# An antibody Fv against an NFACT domain protein

The target is an NFACT RNA-binding domain-containing protein from Candidatus Protochlamydia amoebophila, possibly just one domain of it. The site spans helices, strands and neighboring loops.

Target sequence: MSSSKSCRTITKKQLPYREFLSSTNTKIWVGKNDKGNDWMTFALAKGSDWWLHTQDVPGSHIVIRTKKGQDPDEETLADAMQLALYNSKAKVRQEAEICMTQRKYLSRMGKNQLGKVQISKHRSVWIRFDLERYQAILKRQKLTNN

Starting heavy and light chains: VH: QVQLVQSGAEVKKPGSSVKVSCKASGGSLSNNVVSWVRQAPGQGLEWMGWIIFRNGKTNYAQKFQGRVIITADESSNTAYMELNSLKSEDTAVYYCAKSGPFFETSRSIRGFLEMSIWGQGTMVTVSS VL: DIVLTQTPLSLPVSLGDQASISCRSSQSLLDSDGDTWLHWYLQKPGQSPKLLIYKVSNRKSGVPDRFSGSGSGTDFTLKISRVEAEDLGVYFCSQNGKSNRFTFGAGTKLELK

Folding the sequences together gives this model.
Amino acid sequence: MSSSKSCRTITKKQLPYREFLSSTNTKIWVGKNDKGNDWMTFALAKGSDWWLHTQDVPGSHIVIRTKKGQDPDEETLADAMQLALYNSKAKVRQEAEICMTQRKYLSRMGKNQLGKVQISKHRSVWIRFDLERYQAILKRQKLTNN
Amino acid sequence: QVQLVQSGAEVKKPGSSVKVSCKASGGSLSNNVVSWVRQAPGQGLEWMGWIIFRNGKTNYAQKFQGRVIITADESSNTAYMELNSLKSEDTAVYYCAKSGPFFETSRSIRGFLEMSIWGQGTMVTVSS
Amino acid sequence: DIVLTQTPLSLPVSLGDQASISCRSSQSLLDSDGDTWLHWYLQKPGQSPKLLIYKVSNRKSGVPDRFSGSGSGTDFTLKISRVEAEDLGVYFCSQNGKSNRFTFGAGTKLELK
Repeated sequence: MSSSKSCRTITKKQLPYREFLSSTNTKIWVGKNDKGNDWMTFALAKGSDWWLHTQDVPGSHIVIRTKKGQDPDEETLADAMQLALYNSKAKVRQEAEICMTQRKYLSRMGKNQLGKVQISKHRSVWIRFDLERYQAILKRQKLTNN
Repeated sequence: QVQLVQSGAEVKKPGSSVKVSCKASGGSLSNNVVSWVRQAPGQGLEWMGWIIFRNGKTNYAQKFQGRVIITADESSNTAYMELNSLKSEDTAVYYCAKSGPFFETSRSIRGFLEMSIWGQGTMVTVSS
Repeated sequence: DIVLTQTPLSLPVSLGDQASISCRSSQSLLDSDGDTWLHWYLQKPGQSPKLLIYKVSNRKSGVPDRFSGSGSGTDFTLKISRVEAEDLGVYFCSQNGKSNRFTFGAGTKLELK
């Protein structure tokens, strides 16, 4: 009987994010909703982690779990940007400007404004949806969940 | 995994032009930058220019401005480099290379422009 | 354009040696966002160049940890802690920092003594 545990273990279904792997085996988190975005970004992500979101369009927060002292590689960024696009209202246009920065440059907009952020430093990239890349992301997720 | 395959070797006379192709397989280049780099026999690498695949915007090295034309065809997933008014010193291996996603701000382009995947090279020989 | 000066131009080694290659830039490669756009490539005999290290110190996936990059501003170093036969070839530093225009160093040939 493992009832001696004094704290609850969060299951995958209770996590505020969905987890994916880049083609180079880096973890990428996608927030599930406004509350999940806030929890993932401000409580779980570390300052050196990268954060992505569609510019001026509603969508999920995307977090790249960056190893300390390293920047994400090109393939991980490309994968994360596809996830940001697909999990946003820009999905129907199949293209978007993606804003990105490190978590340490983000702050909450204000009290009770879940999922809204202020950014002190960022960059942006225009991308188009890449079906083959997106399908590869989904396939890698299925293989890791087996 | 993107792979870049270039057109075959060419022999050209001075004053003529050459057009080298670079076709990608295993992924779309529409979110990428493609650079062209050459290497004369026994020499180092010389960057010629790049193109943003999705919008056709180019940036050329000053040395080649006016002689090089880089183009992209999204439907065939192919980039092209044309070098005009060839001279014997243009004899070189010409490489295409893919860079990752680029950052574009309102005033400039930024991003992972490091050349992560390279084509096999195309030898262009210019002789009379 | 920004000039990159590599030293040495030729570096004879024995297998198992530590190797160190310098790249000096004519201007700082630090951008206004705090990134430094200095990269290292290896061209093995008869092959296309391959990316080893991007943005000073980030190893590309699959590059062994015996390769390390360091430096800041104008002075950069590539180190190989224990040279192996597959490491032989020509090493190039490259930059794309200020004008989105690339330049390359002249190259350093790593070769057996």

On the target, a loop carrying Asp71 and Asp73 leads into a helix bearing Glu74 and Glu75, and a strand runs from Arg123 to Arg128. Numbering is sequential along each chain, not by an antibody scheme.

Nothing here has been measured: all structures and effects on binding come from computation. Each round modifies the template, the best design so far, and is compared with it.

## Heavy CDR3 and the light-chain surface

Round 1 combines heavy p.Gly100Asn + p.Phe102Leu with light p.Asp35Arg, and the calculation strongly disfavors the set. In the template, heavy Gly100 hydrogen-bonds through its backbone to target Glu74, heavy Phe102 grazes target Val125, and light Asp35 forms a salt bridge with target Arg123, though it also lies near target Asp71. The variant cannot be placed reliably. Crowding at heavy 100 or repulsion from target Arg123 could contribute, but no substitution is isolated.

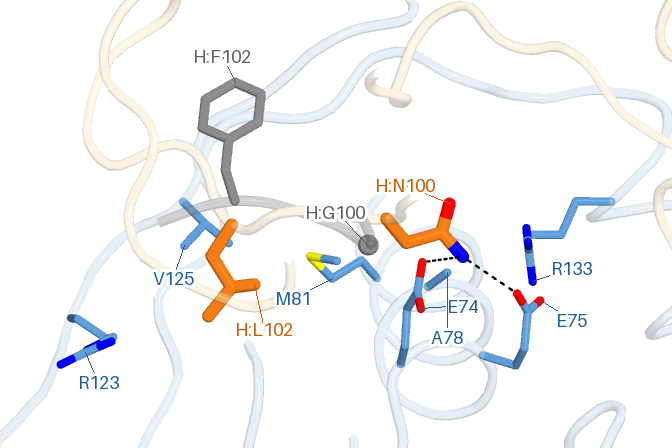
Heavy p.Gly100Asn + p.Phe102Leu near target Glu74, Glu75 and Val125, with old side chains gray, new ones orange and target residues blue. The close-ups each come from a single predicted structure, whose polar contacts are dashed; the text goes by what most predictions agree on, which may be fewer bonds.

Round 2 makes light p.Arg59Gly, and predicted affinity is essentially unchanged. Either residue only brushes target Gln70, so this framework arginine seems to contribute little. The template stays.

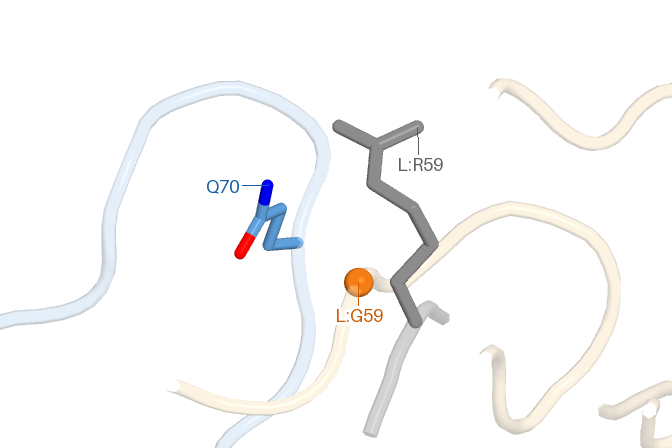
Light p.Arg59Gly beside target Gln70.

In round 3, heavy p.Thr105Ser is predicted to improve binding and enters the template. Neither residue holds a steady contact with the target, although light Asp33 now packs against target Arg123. Removing a methyl group may let the loop settle differently, but the contacts offer no direct explanation.

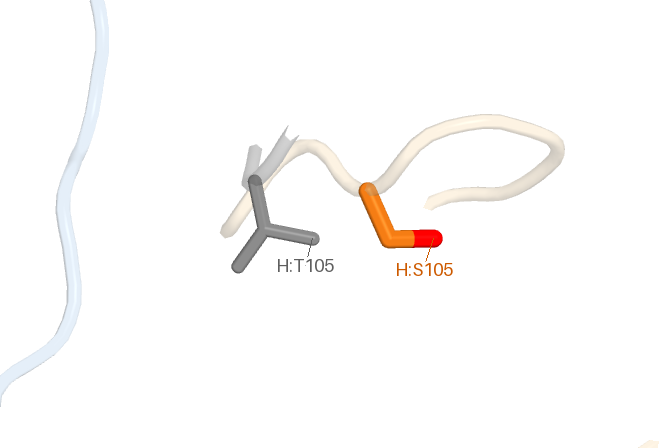
Heavy p.Thr105Ser, with no target residue close enough to draw.

Round 4 brings light p.Tyr54Leu, and predicted affinity falls sharply. The tyrosine hydrogen-bonds to the backbone of target Asp71 and Asp73 and lies against Pro72 and Asp73. Leucine, shorter and without a hydroxyl, keeps none of this. Light Asp33 also loses its packing and salt bridge with target Arg123, and a new salt bridge from light Lys60 to target Glu74 evidently does not compensate. The tyrosine is retained.

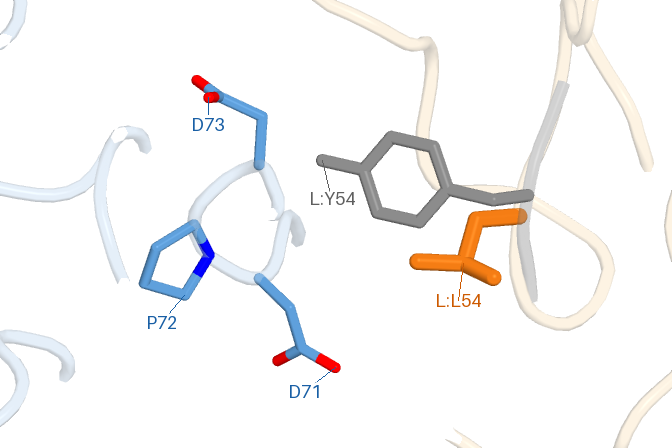
Light p.Tyr54Leu at target Asp71, Pro72 and Asp73.

## Heavy CDR1 and the target around Asp130

Heavy p.Ser28Tyr, in round 5, is computed to be highly unfavorable and is dropped. Serine sits against target Asp130 and hydrogen-bonds to it through its own backbone. With tyrosine, no dependable binding mode emerges, perhaps because so close an approach leaves no room for a ring.

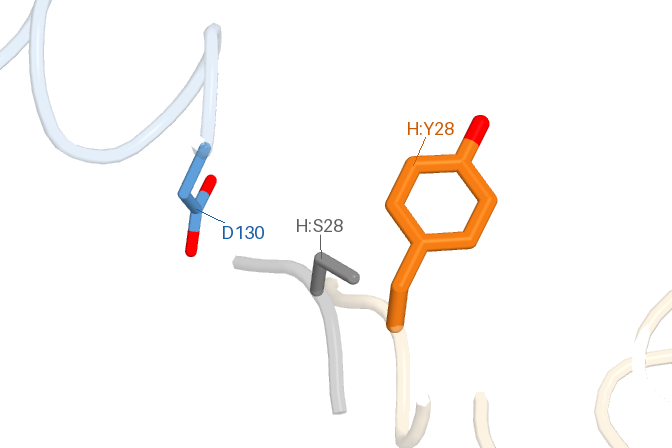
Heavy p.Ser28Tyr beside target Asp130.

Round 6 tests heavy p.Gly27Tyr, which the calculation treats as roughly neutral. Glycine's backbone hydrogen bond to target Glu132 gives way to packing against target Glu132, Arg133 and Ala136, while light Asp33 stops packing against target Arg123. The ring fits, but the gains and losses may cancel. The template keeps glycine.

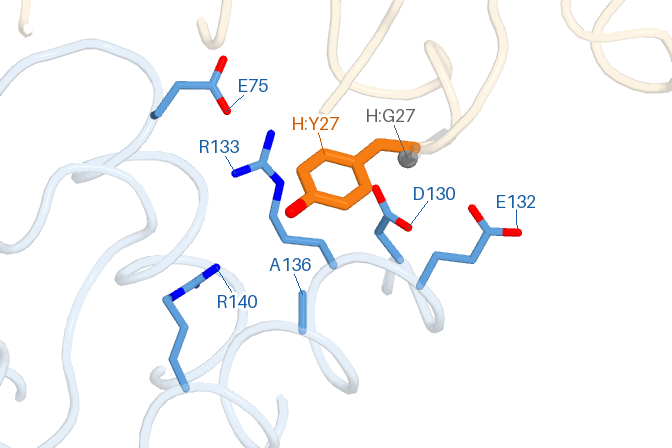
Heavy p.Gly27Tyr near target Glu132, Arg133 and Ala136.

## The target strand and the acidic loop and helix

With heavy p.Arg54Ile + p.Phe102Leu + p.Glu104Lys in round 7, predicted affinity rises, and all three are carried forward. Glu104 scarcely reaches target Ser124, whereas Lys104 pairs backbone to backbone with it and forms a salt bridge with target Glu97. Ile54 gives up arginine's hydrogen bond and packing with target Trp126 but still rests on target Arg128, without bringing a like charge to it. Leu102 remains marginal. Heavy Pro101 loses packing with target Glu74 and Met81, as does light Asp33 with target Arg123. Better charge matching is a plausible reason for the gain, but the credit belongs to the set.

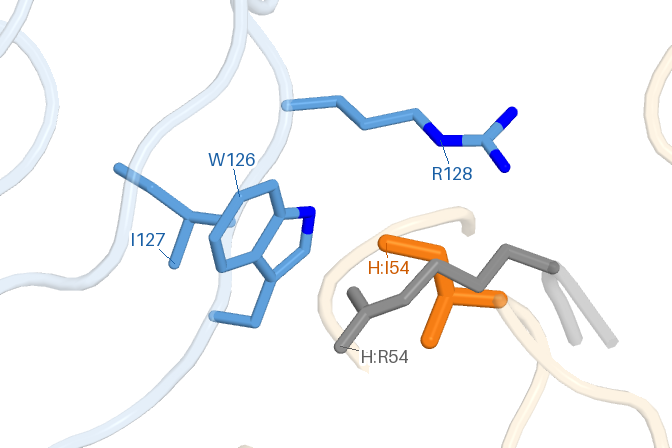
Heavy p.Arg54Ile beside target Trp126, Ile127 and Arg128.

Round 8 introduces light p.Tyr54Asp, which is predicted to impair binding severely and is not kept. Tyrosine supplies packing and hydrogen bonds to the backbone of target Asp71 and Asp73; the aspartate variant has no trustworthy pose. An added negative charge probably suits this acidic loop poorly. Since uncharged leucine also fares badly, however, the shared cause is more likely the loss of tyrosine's reach, ring and hydroxyl.

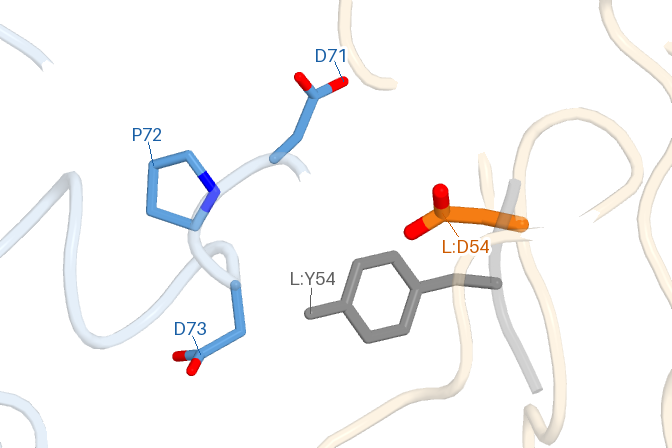
Light p.Tyr54Asp at target Asp71, Pro72 and Asp73.

In round 9, heavy p.Phe103Glu + p.Lys104Gln with light p.Asp33Glu is strongly disfavored by the calculation, so the template stands. Heavy Glu103 packs against target Arg123, as phenylalanine does, but gains no salt bridge. Heavy Gln104 keeps the backbone pairing with target Ser124 and adds packing on target Val125 and Trp126, yet loses the salt bridge to target Glu97. Light Glu33 retains its backbone hydrogen bond to target Lys121 but no longer packs there. The missing salt bridge or aromatic ring may matter; their effects cannot be separated.

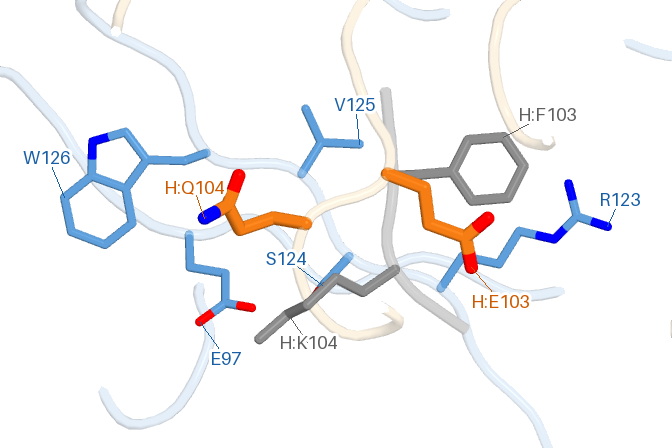
Heavy p.Phe103Glu + p.Lys104Gln near target Glu97 and the strand from Arg123 to Trp126.

Predicted affinity falls steeply with heavy p.Asn31Met in round 10, and asparagine stays. It packs against target Ile127 and Arg128 and hydrogen-bonds to the Arg128 backbone. Methionine keeps Ile127 and reaches target Ala78 and Met81, but leaves Arg128. Heavy Gly26 and Ser28 gain contacts with target Glu132 and Asp130, respectively. A precisely placed amide appears to be worth more here than extra hydrophobic contact.

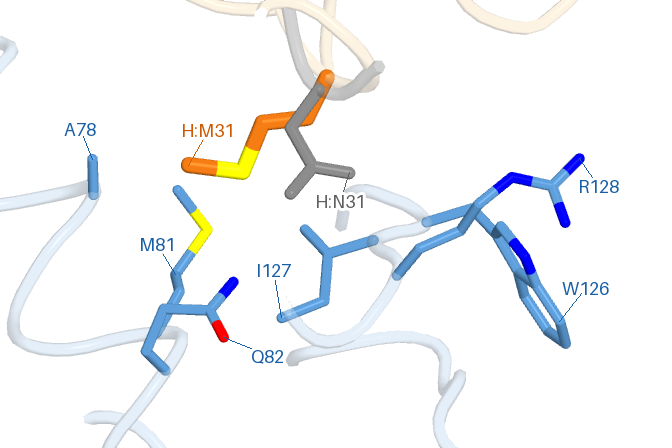
Heavy p.Asn31Met among target Ala78, Met81, Ile127 and Arg128.

Round 11 joins heavy p.Gly26Ser + p.Ile54Lys with light p.Asn58Ala; the combination is computed to be very unfavorable and is set aside. In the template, heavy Gly26 skims target Glu132, heavy Ile54 rests on target Arg128, and light Asn58 packs against target Gln70 and hydrogen-bonds to the backbone of target Asp71. The variant's placement is uncertain. Alanine lacks the amide for that bond, and lysine returns a positive charge near Arg128. Charge alone is a doubtful explanation, though, since earlier templates dock with arginine there.

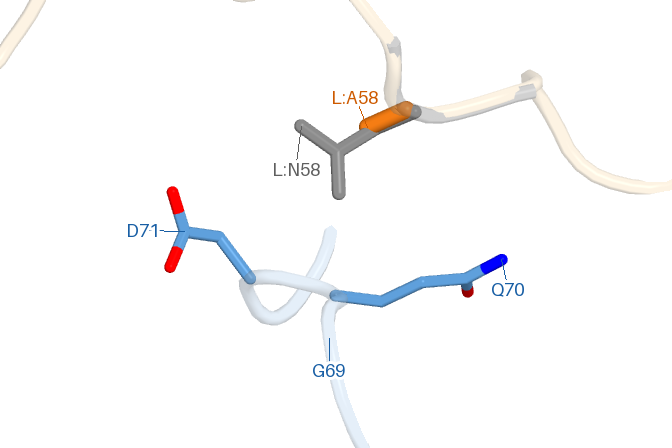
Light p.Asn58Ala, overlaid on the template's pose, near target Gly69, Gln70 and Asp71.

The calculation heavily disfavors heavy p.Gly100Asp in round 12, leaving the template as it is. Glycine's backbone bonds to target Glu74, while the aspartate variant yields no reliable complex. Repulsion from target Glu74 and Glu75 is plausible. Crowding, or a need for glycine's backbone freedom, would also fit round 1, where neutral asparagine accompanies other substitutions.

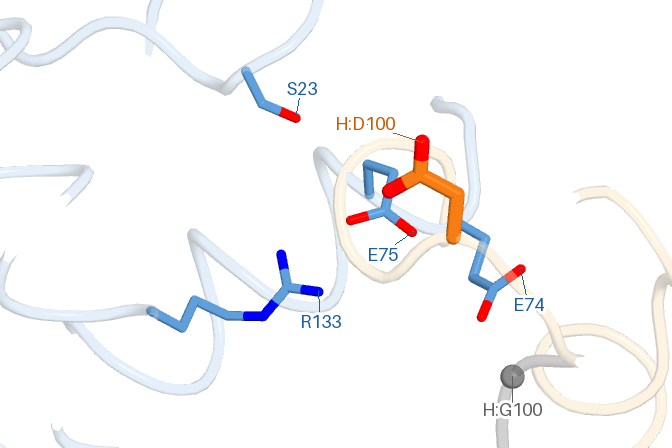
Heavy p.Gly100Asp, overlaid on the template's pose, near target Glu74 and Glu75.

## Light-chain positions behind the contact surface

Round 13 makes light p.Trp37Phe, which is predicted to improve binding and joins the template. Neither ring contacts the target consistently, but heavy Ile54 gains a hydrogen bond from its backbone to target Arg128. A smaller aromatic residue might adjust how the antibody's loops are supported, though the contacts do not establish this.

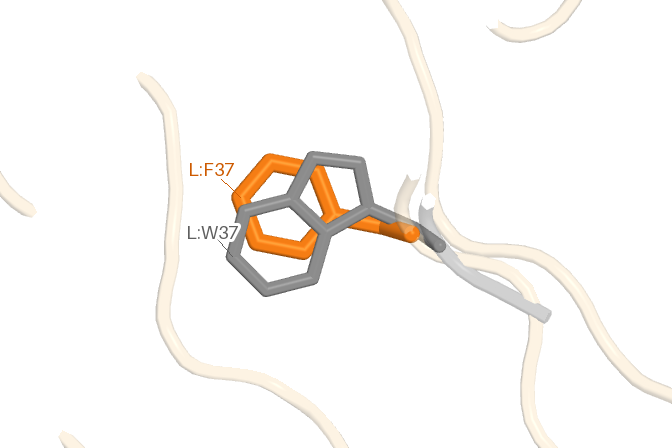
Light p.Trp37Phe, with no target residue within drawing range.

With light p.Gly97Ser in round 14, predicted affinity falls, so glycine remains. This CDR3 position has no lasting target contact before or after, and the bond from heavy Ile54 to target Arg128 disappears. Any effect is presumably indirect, perhaps through loop shape.

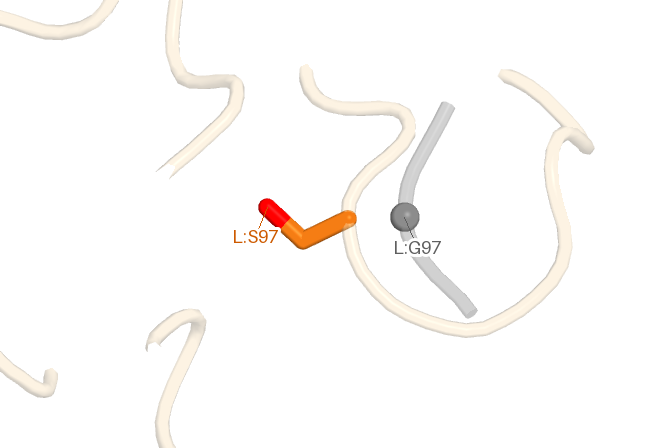
Light p.Gly97Ser, with no target residue near enough to show.

In round 15, light p.Lys98Asn leaves predicted binding about level and is not adopted. Neither side chain engages the target steadily. Heavy Ile54 again loses its bond to target Arg128, so that bond alone is unlikely to explain the two preceding outcomes.

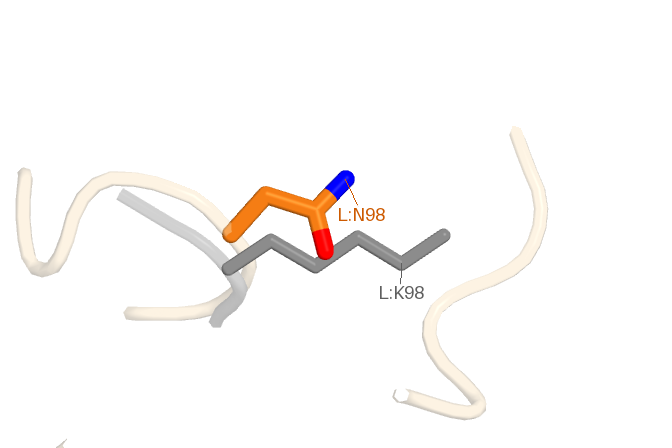
Light p.Lys98Asn, with no target residue close enough to include.

## The interface as a whole

The best design is the template from round 13, carrying heavy p.Arg54Ile + p.Phe102Leu + p.Glu104Lys + p.Thr105Ser and light p.Trp37Phe. Its interface is modelled with confidence, and its predicted binding is far better than that of the starting Fv.

Final sequences: VH: QVQLVQSGAEVKKPGSSVKVSCKASGGSLSNNVVSWVRQAPGQGLEWMGWIIFINGKTNYAQKFQGRVIITADESSNTAYMELNSLKSEDTAVYYCAKSGPLFKSSRSIRGFLEMSIWGQGTMVTVSS VL: DIVLTQTPLSLPVSLGDQASISCRSSQSLLDSDGDTFLHWYLQKPGQSPKLLIYKVSNRKSGVPDRFSGSGSGTDFTLKISRVEAEDLGVYFCSQNGKSNRFTFGAGTKLELK

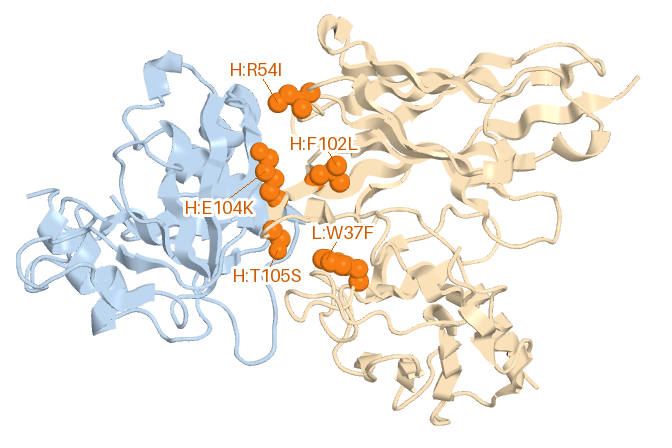
The final complex, with the target pale blue, the antibody pale orange and side chains that differ from the start as orange spheres.

The predictions favor a binder that hydrogen-bonds to the target's exposed backbone and complements its charges. Single substitutions argue most clearly for tyrosine at light 54 on the acidic loop, asparagine at heavy 31 against target Arg128, glycine at heavy 100 beside target Glu74, and a small serine at heavy 28.

Evidence from combined substitutions supports lysine at heavy 104 for target Glu97, isoleucine at heavy 54, phenylalanine at heavy 103, aspartate at light 35 for target Arg123, and asparagine at light 58. Though never varied, heavy Lys98 pairs with target Glu74 and Glu75, light Lys55 with target Asp71, and heavy Glu74 with target Arg128, while heavy Phe112 covers target Leu77 and Met100.

Away from direct contact, the calculation prefers serine at heavy 105, phenylalanine at light 37 and glycine at light 97. It argues against adding acids beside the acidic loop and helix, adding bulk at heavy 28 or 100, and trading hydrogen bonds to the target backbone for hydrophobic side chains at heavy 31 or light 54.